# Stepwise mutation of a nanobody against a Micrococcales nitroreductase family protein

The target was a nitroreductase/quinone reductase family protein from Micrococcales, and the sequence used may represent a single domain of it.

Target sequence: MGLQGSIKRGAADFHAALFRRLSSPKIHRIAGLPILLLTVTGRRSGKPFTTPVVYLEHEGGYAVVASAGGQAEEPQWFKNLRVAPQATIDLRDGPREVDVRIAPETERQGLWARFLVEGSTFASYEKKTDRPFAIAVLTPR

The site combined a basic loop (R43, R44, S45), a neighboring strand (F49 to P52), and a polar stretch running from Q71 through E73 into a helix bearing Q76 and K79. Hydrophobic residues such as L18, I30 and L37 lay to one side.

The binder was a nanobody of 114 residues, numbered sequentially along the chain rather than by an antibody scheme.

Starting binder sequence: QVQLVESGGGLVQAEGSLRLSCLVSGDILGYFDMGWYRQAPGKQREFVARIDGEGDTDYADSVRGRFTISKDNSKKTLYLQMGSLQPEDTAVYYCRLVDFFEYWGQGTQVTVSS

This is the structural model for those sequences.
């Protein structure tokens, strides 16, 4: 019953409630892609923050993209990821730790091309802003 | 079940001020980026302001310097303080989990008369 146990219990309760809310067929996918729950340590507070994100399977892990519906500003969860060596994901089977890396530009371009093909709205997001959408690769430990 | 309930809208004269509230049911306010969006008649919803648990904020250019987003986790409430209101601010205002396109409140009407 250490600190780790207390933090995980609170996060698990939140994950369960959120997945119960997201269990409808429409909520399992955004833009035609599956979603995972991503929990990242806050870059200032150290508190966990949980966000649903779409993903592609990539090299035994998961690629996630910071498109934020084409908003000009990068989403807060990706700002947290940029300084987090690890994060937690949940694909409806409970939380699992992953290592975080930011995809270098050549890999990003290839993954973005896959997002454009497989996701129904990403082309419209690209038209809304000049920023390239950063991609992180999440690898299970 | 998560619910978002907006309140505080109304009729206000130009240059006036108004404070909107969004009560967030459930214990989720500290875990999500929260935001305000608005929709004028015949237009698409547009981003107004965003805040995260780290205190970072972001605003649409049209409201920067006039509107302030804040939250009170103990009261489970998100706020939008709107100052120097103009007729083009007339819209239904919605609070939202920023990365949840499926989860909106019912909105609160703000009408700014000249």
């Amino acid at each position: 019953m250490g600190l780790q146990g207390s933090i995980k219990r609170g996060a698990a309760d939140f994950h369960a409630a959120l997945f119960r809310r997201l269990s409808s067929p429409k909520i399992h996918r955004i833009a035609g892609l599956p979603i995972l729950l991503l929990t990242v340590t806050g870059r200032r507070s150290g508190k966990p923050f949980t966000t649903p994100v779409v993903y592609l399977e990539h090299e035994g892990g998961y690629a996630v993209v910071a498109s934020a519906g084409g908003q000009a500003e990068e989403p807060q969860w990706f700002k947290n990821l940029r300084v987090a060596p690890q994060a937690t994901i949940d694909l409806r089977d409970g939380p699992r730790e992953v290592d975080v890396r930011i995809a270098p530009e050549t890999e990003r371009q290839g993954l973005w091309a896959r997002f454009l093909v497989e996701g129904s709205t990403f082309a419209s997001y690209e038209k809304k802003t000049d920023r390239p959408f950063a991609i992180a690769v999440l690898t299970p430990r | 079940q998560v619910q978002l309930v907006e309140s505080g809208g109304g009729l206000v004269q130009a240059e006036g001020s108004l404070r909107l509230s969004c009560l967030v049911s459930g214990d989720i306010l500290g875990y999500f980026d929260m935001g305000w969006y608005r929709q004028a008649p015949g237009k698409q919803r547009e981003f107004v302001a965003r805040i995260d648990g780290e205190g970072d904020t972001d605003y649409a250019d049209s409201v920067r310097g006039r509107f302030t987003i804040s939250k009170d986790n103990s009261k489970k409430t998100l706020y939008l303080q709107m100052g120097s209101l103009q007729p083009e601010d007339t819209a239904v205002y919605y609070c939202r989990l920023v990365d949840f396109f499926e989860y909106w409140g019912q909105g609160t009407q703000v009408t700014v008369s000249s």

All structures and effects described here were computed by modelling the complex, and none was measured. A script chose each mutation and applied it to the parent sequence, meaning the best design up to that step.

## 1. D to N at position 58

Changing D to N at position 58, in the binder's CDR2, was predicted to be neutral. D58 had rested against the target's E73, placing like charges close together. N58 kept the contact without the charge, but relieving that apparent repulsion brought no evident gain. The parent sequence stayed as it was.

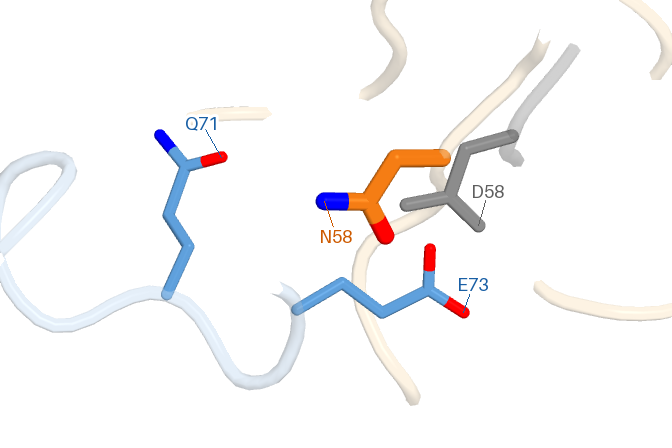
D to N at binder position 58 beside target Q71 and E73, with the old side chain in gray, the new one in orange and target residues in blue. Throughout, dashed lines are the polar contacts of just the one model drawn; the text follows the consensus of the predictions, so the two can differ.

## 2. D to Y at position 52

The mutation of D to Y at position 52, also in CDR2, ranked lower and was discarded. D52 had formed a salt bridge with target R43 and lain against Q76. With tyrosine there, the model could not place the binder reliably. Lost charge, added bulk or both could have been responsible.

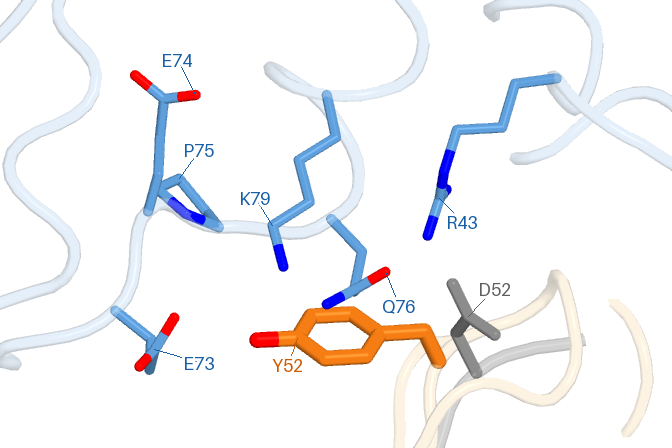
D to Y at position 52, with the variant overlaid on the earlier pose near target R43, Q76 and K79.

## 3. D to W at position 56

Replacing D with W at position 56 was expected to reduce affinity. This CDR2 aspartate had paired with the target's R43 and R44, and the variant had no dependable binding geometry. Tryptophan can stack against arginine, but it cannot balance the charge of adjacent arginines. D56 was retained.

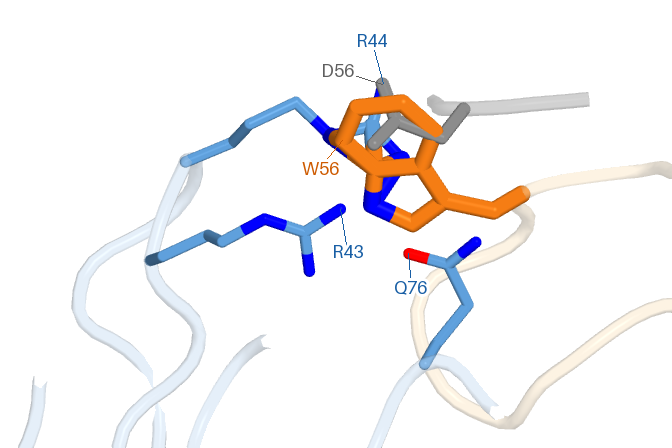
D to W at position 56, shown with target R43, R44 and Q76.

## 4. D to S at position 52

D to S at position 52 was predicted to be deleterious. Serine is small and polar, yet it too left the binder's placement uncertain. Since a small and a large replacement had both fared badly, the likelier common cause was loss of the salt bridge to target R43. The aspartate stayed.

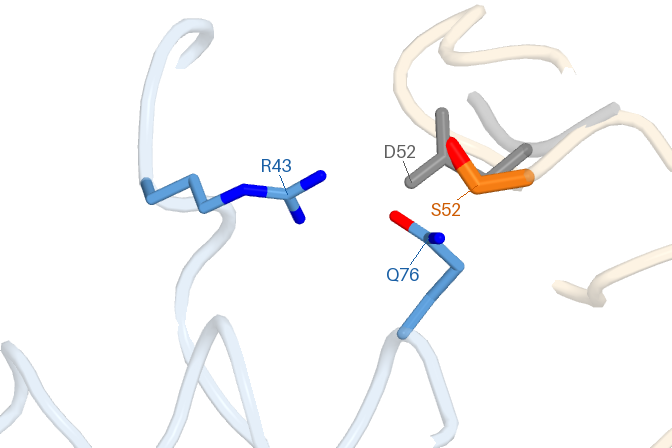
D to S at position 52, with the variant superimposed on the earlier pose beside target R43 and Q76.

## 5. D to Y at position 56

With D changed to Y at position 56, the modelled interface deteriorated. No trustworthy arrangement of the complex emerged, and the mutation was dropped. Tyrosine offers a hydroxyl as well as a ring, but apparently neither could stand in for a carboxylate facing target R43 and R44.

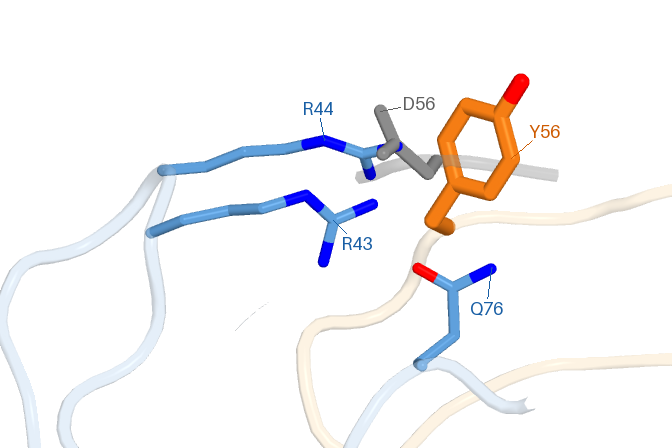
D to Y at position 56, drawn with target R43, R44 and Q76.

## 6. G to S at position 53

Mutating G to S at position 53 was predicted to diminish binding. G53 had only grazed the target's K47 and F49, yet the serine variant lacked a well-defined pose. Such light contacts did not explain the result. Glycine may have allowed a CDR2 turn or a close approach that a side chain would hinder, and it remained in the parent sequence.

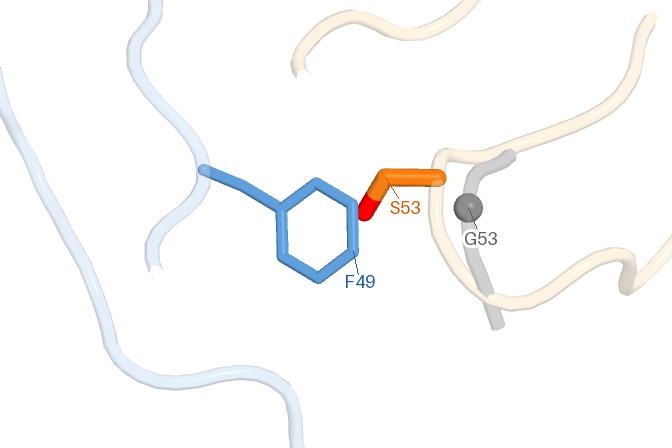
G to S at position 53, with the variant placed on the earlier pose next to target F49.

## 7. D to E at position 58

D to E at position 58 left the ranking essentially unchanged. The longer side chain reached target K79 to form a salt bridge, and binder R50 gained a hydrogen bond to the backbone of target E74. However, E58 still sat against the like-charged E73. The additions yielded no net predicted benefit, so the mutation was not kept.

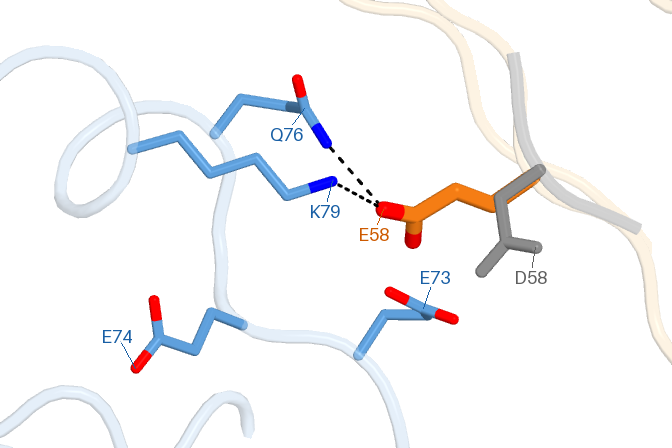
D to E at position 58 among target E73, E74, Q76 and K79.

## 8. D to K at position 56

The change of D to K at position 56 was expected to reduce affinity and was set aside. It put a positive charge where the aspartate had bridged to target R43 and R44, and the model settled on no convincing pose. Together with the aromatic replacements, this suggested that the arginines called for an acidic partner.

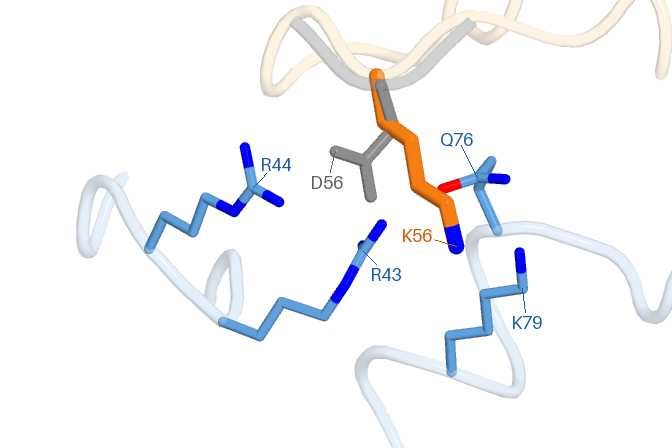
D to K at position 56, with the variant overlaid on the earlier pose by target R43, R44, Q76 and K79.

## 9. D to Y at position 33

A variant with D changed to Y at position 33, in CDR1, ranked lower. D33 had nestled against target Q76, whereas the tyrosine variant could not be positioned with confidence. The ring may have been too large for this polar spot, although a single replacement could not separate size from charge. The parent sequence was again unchanged.

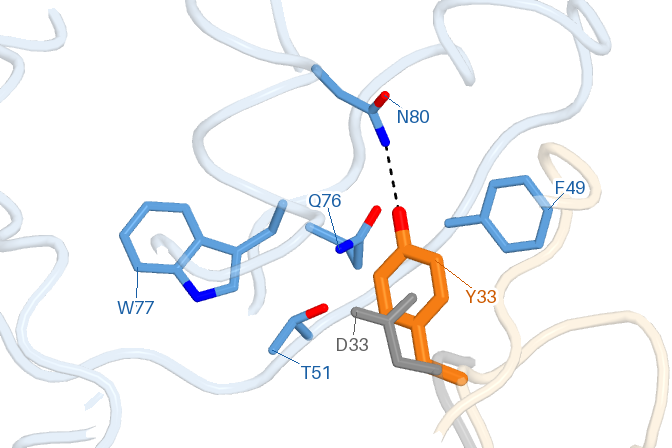
D to Y at position 33, surrounded by target F49, T51, Q76, W77 and N80.

## 10. F to D at position 32

F to D at position 32, in CDR1, was predicted to be beneficial. F32 had leaned on target L18, while D32 made only glancing contact with T51, Q76 and W77 as the binder shifted. Binder D27 gained a backbone hydrogen bond to target R21, binder L29 met target P52, and binder R50 moved against target E73. Packing was lost between binder E54, D58 and D99 and target S45, E73 and T51, respectively.

Because the aspartate itself touched so little, the gain probably came from the new seating of the loops. This variant became the parent sequence.

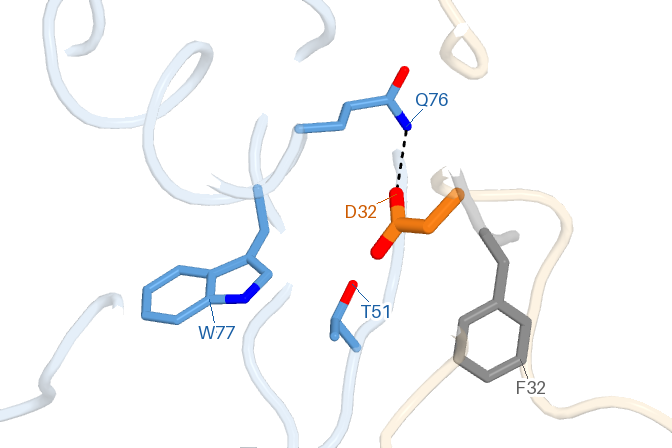
F to D at position 32, with the old binder laid onto the new pose near target T51, Q76 and W77.

## 11. D to S at position 58

Substituting D to S at position 58 was expected to enhance affinity, and the mutation was carried forward. S58 hydrogen-bonded to target E73, replacing an encounter between like charges. The pose adjusted, giving binder R50 a salt bridge with E73 and letting binder D33 pack against target Q76 and hydrogen-bond to its backbone. In exchange, binder D27 lost its backbone bond to target R21, binder D52 its salt bridge to target K79, and binder F100 its contact with target I27.

Asparagine had also removed the charge, without a predicted gain, so the small hydroxyl side chain may have mattered. The comparison was imperfect, since asparagine had been tried before position 32 changed.

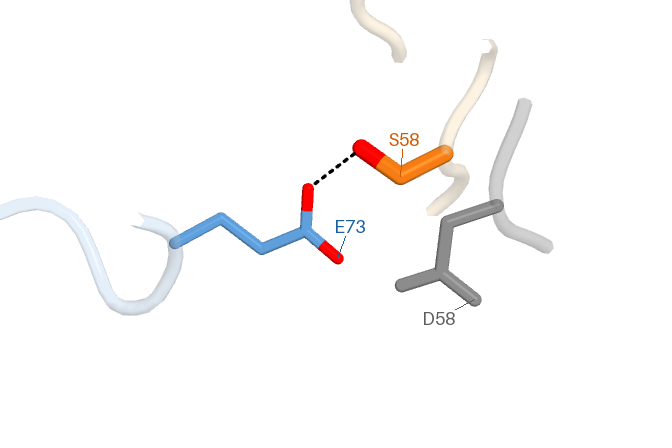
D to S at position 58 next to target E73.

## 12. E to D at position 54

When E was changed to D at position 54, in CDR2, the modelled interface deteriorated sharply. E54 had lain along target G42, R43, R44 and F49, hydrogen-bonding to the S45 side chain and the backbone of R44 and S45. D54 kept much of this and added a bond to the R43 backbone, but lost the packing on R43 and the bond from its own backbone to R44.

The binder also moved. Its D33 and D99 stopped packing against target Q76 and T51, and its R50 released the target's E74 backbone. New salt bridges from binder D27 and D99 to target R20 and R21 did not compensate, nor did binder F101 meeting target L22. The shorter side chain plausibly reached the same loop only by pulling the binder out of register, and E54 was retained.

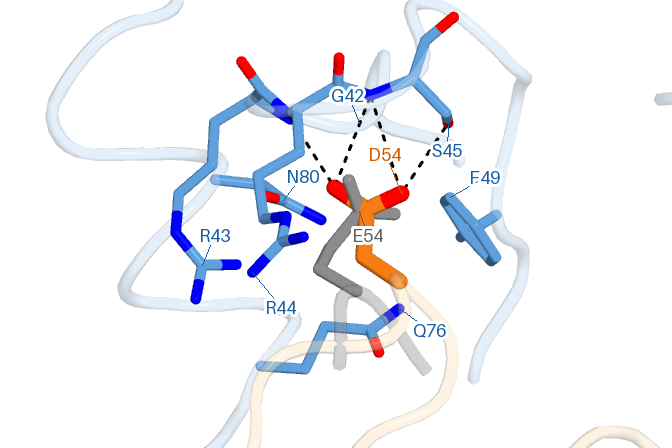
E to D at position 54, with target G42, R43, R44, S45, F49 and Q76.

## 13. L to I at position 29

L to I at position 29, in CDR1, was predicted to diminish binding. The leucine had touched target L18, L37, T50 and P52, but the isoleucine reached only L18 and P52. In the shifted pose, binder D33 lost its hold on target Q76, and binder R50 traded its hydrogen bond to the target's E74 backbone for one to Q71. Binder F100 and F101 picked up target I35 and I27. Isoleucine branches closer to the backbone, which probably fitted this patch less well, and the parent sequence kept leucine.

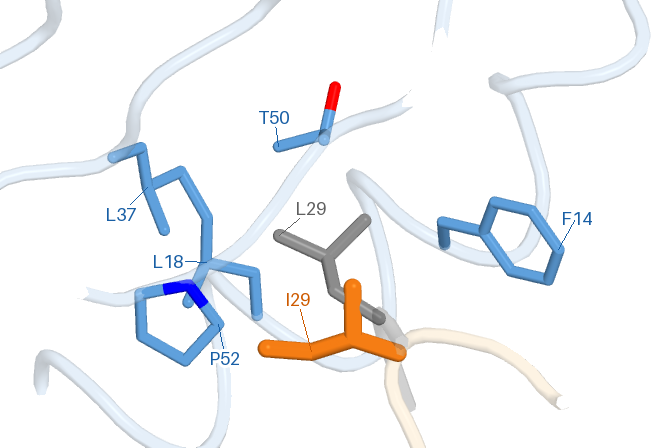
L to I at position 29, shown with target F14, L18, L37, T50 and P52.

## 14. F to M at position 101

Exchanging F to M at position 101, in CDR3, was predicted to boost binding. In the parent sequence F101 had rested on target Y125, whereas M101 lay against A68 and G69 after a shift in pose. A flexible, unbranched side chain may have followed the shallow surface of those small residues better than a rigid ring could. The variant became the new parent sequence.

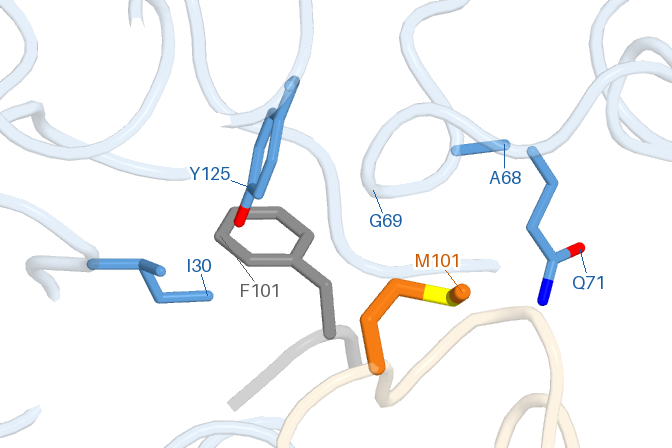
F to M at position 101, with target I30, A68, G69, Q71 and Y125.

## 15. R to Y at position 96

The variant with R changed to Y at position 96, at the base of CDR3, ranked far lower and was rejected. R96 had merely brushed target Q71, and Y96 made no consistent contact, so direct interactions did not account for the drop. The binder shifted, with its L29 moving from target L37 to P52 and its D32 and D99 leaving target F49 and T51. Binder E54 gained a bond to the target's R43 backbone, and binder F100 met target A31. The arginine may have supported the conformation of the binder's own loops.

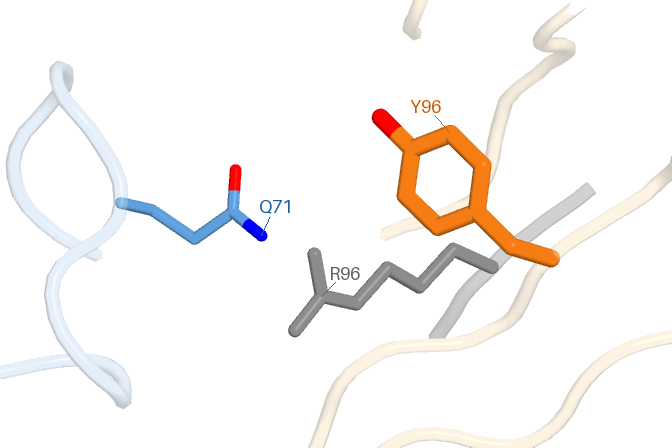
R to Y at position 96 near target Q71.

## The resulting design and the target's preferences

The best design came from step 14 and carried F to D at position 32, D to S at position 58 and F to M at position 101. It ranked far higher than the starting sequence, although its predicted interface was only moderately confident.

Final binder sequence: QVQLVESGGGLVQAEGSLRLSCLVSGDILGYDDMGWYRQAPGKQREFVARIDGEGDTSYADSVRGRFTISKDNSKKTLYLQMGSLQPEDTAVYYCRLVDFMEYWGQGTQVTVSS

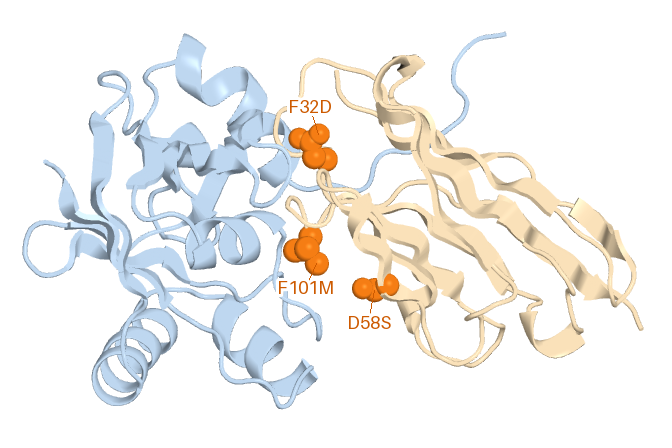
The whole final complex, with the target in pale blue, the binder in pale orange and the side chains that differ from the start as orange spheres.

The predictions favored an acidic CDR2 facing the target's basic loop. Binder D52 paired with target R43, binder D56 with R43 and R44, and binder E54 had the reach to bond into the loop at R44 and S45. Beside target E73, the preferred arrangement was a small hydroxyl at binder position 58, with binder R50 supplying the opposite charge. Binder D33 held target Q76, and aspartate was preferred to phenylalanine at position 32, where it finally lay against target F49.

Nonpolar contacts completed the modelled interface, with binder L29 on target L37, binder F100 on target P52 and the flexible binder M101 on target A68 and G69. The predictions argued against removing the acids at binder positions 52 and 56, putting a bulky ring at 33, shortening the side chain at 54 or branching it earlier at 29. They also favored leaving binder G53 and R96 in place, even though neither contributed much direct contact when tested.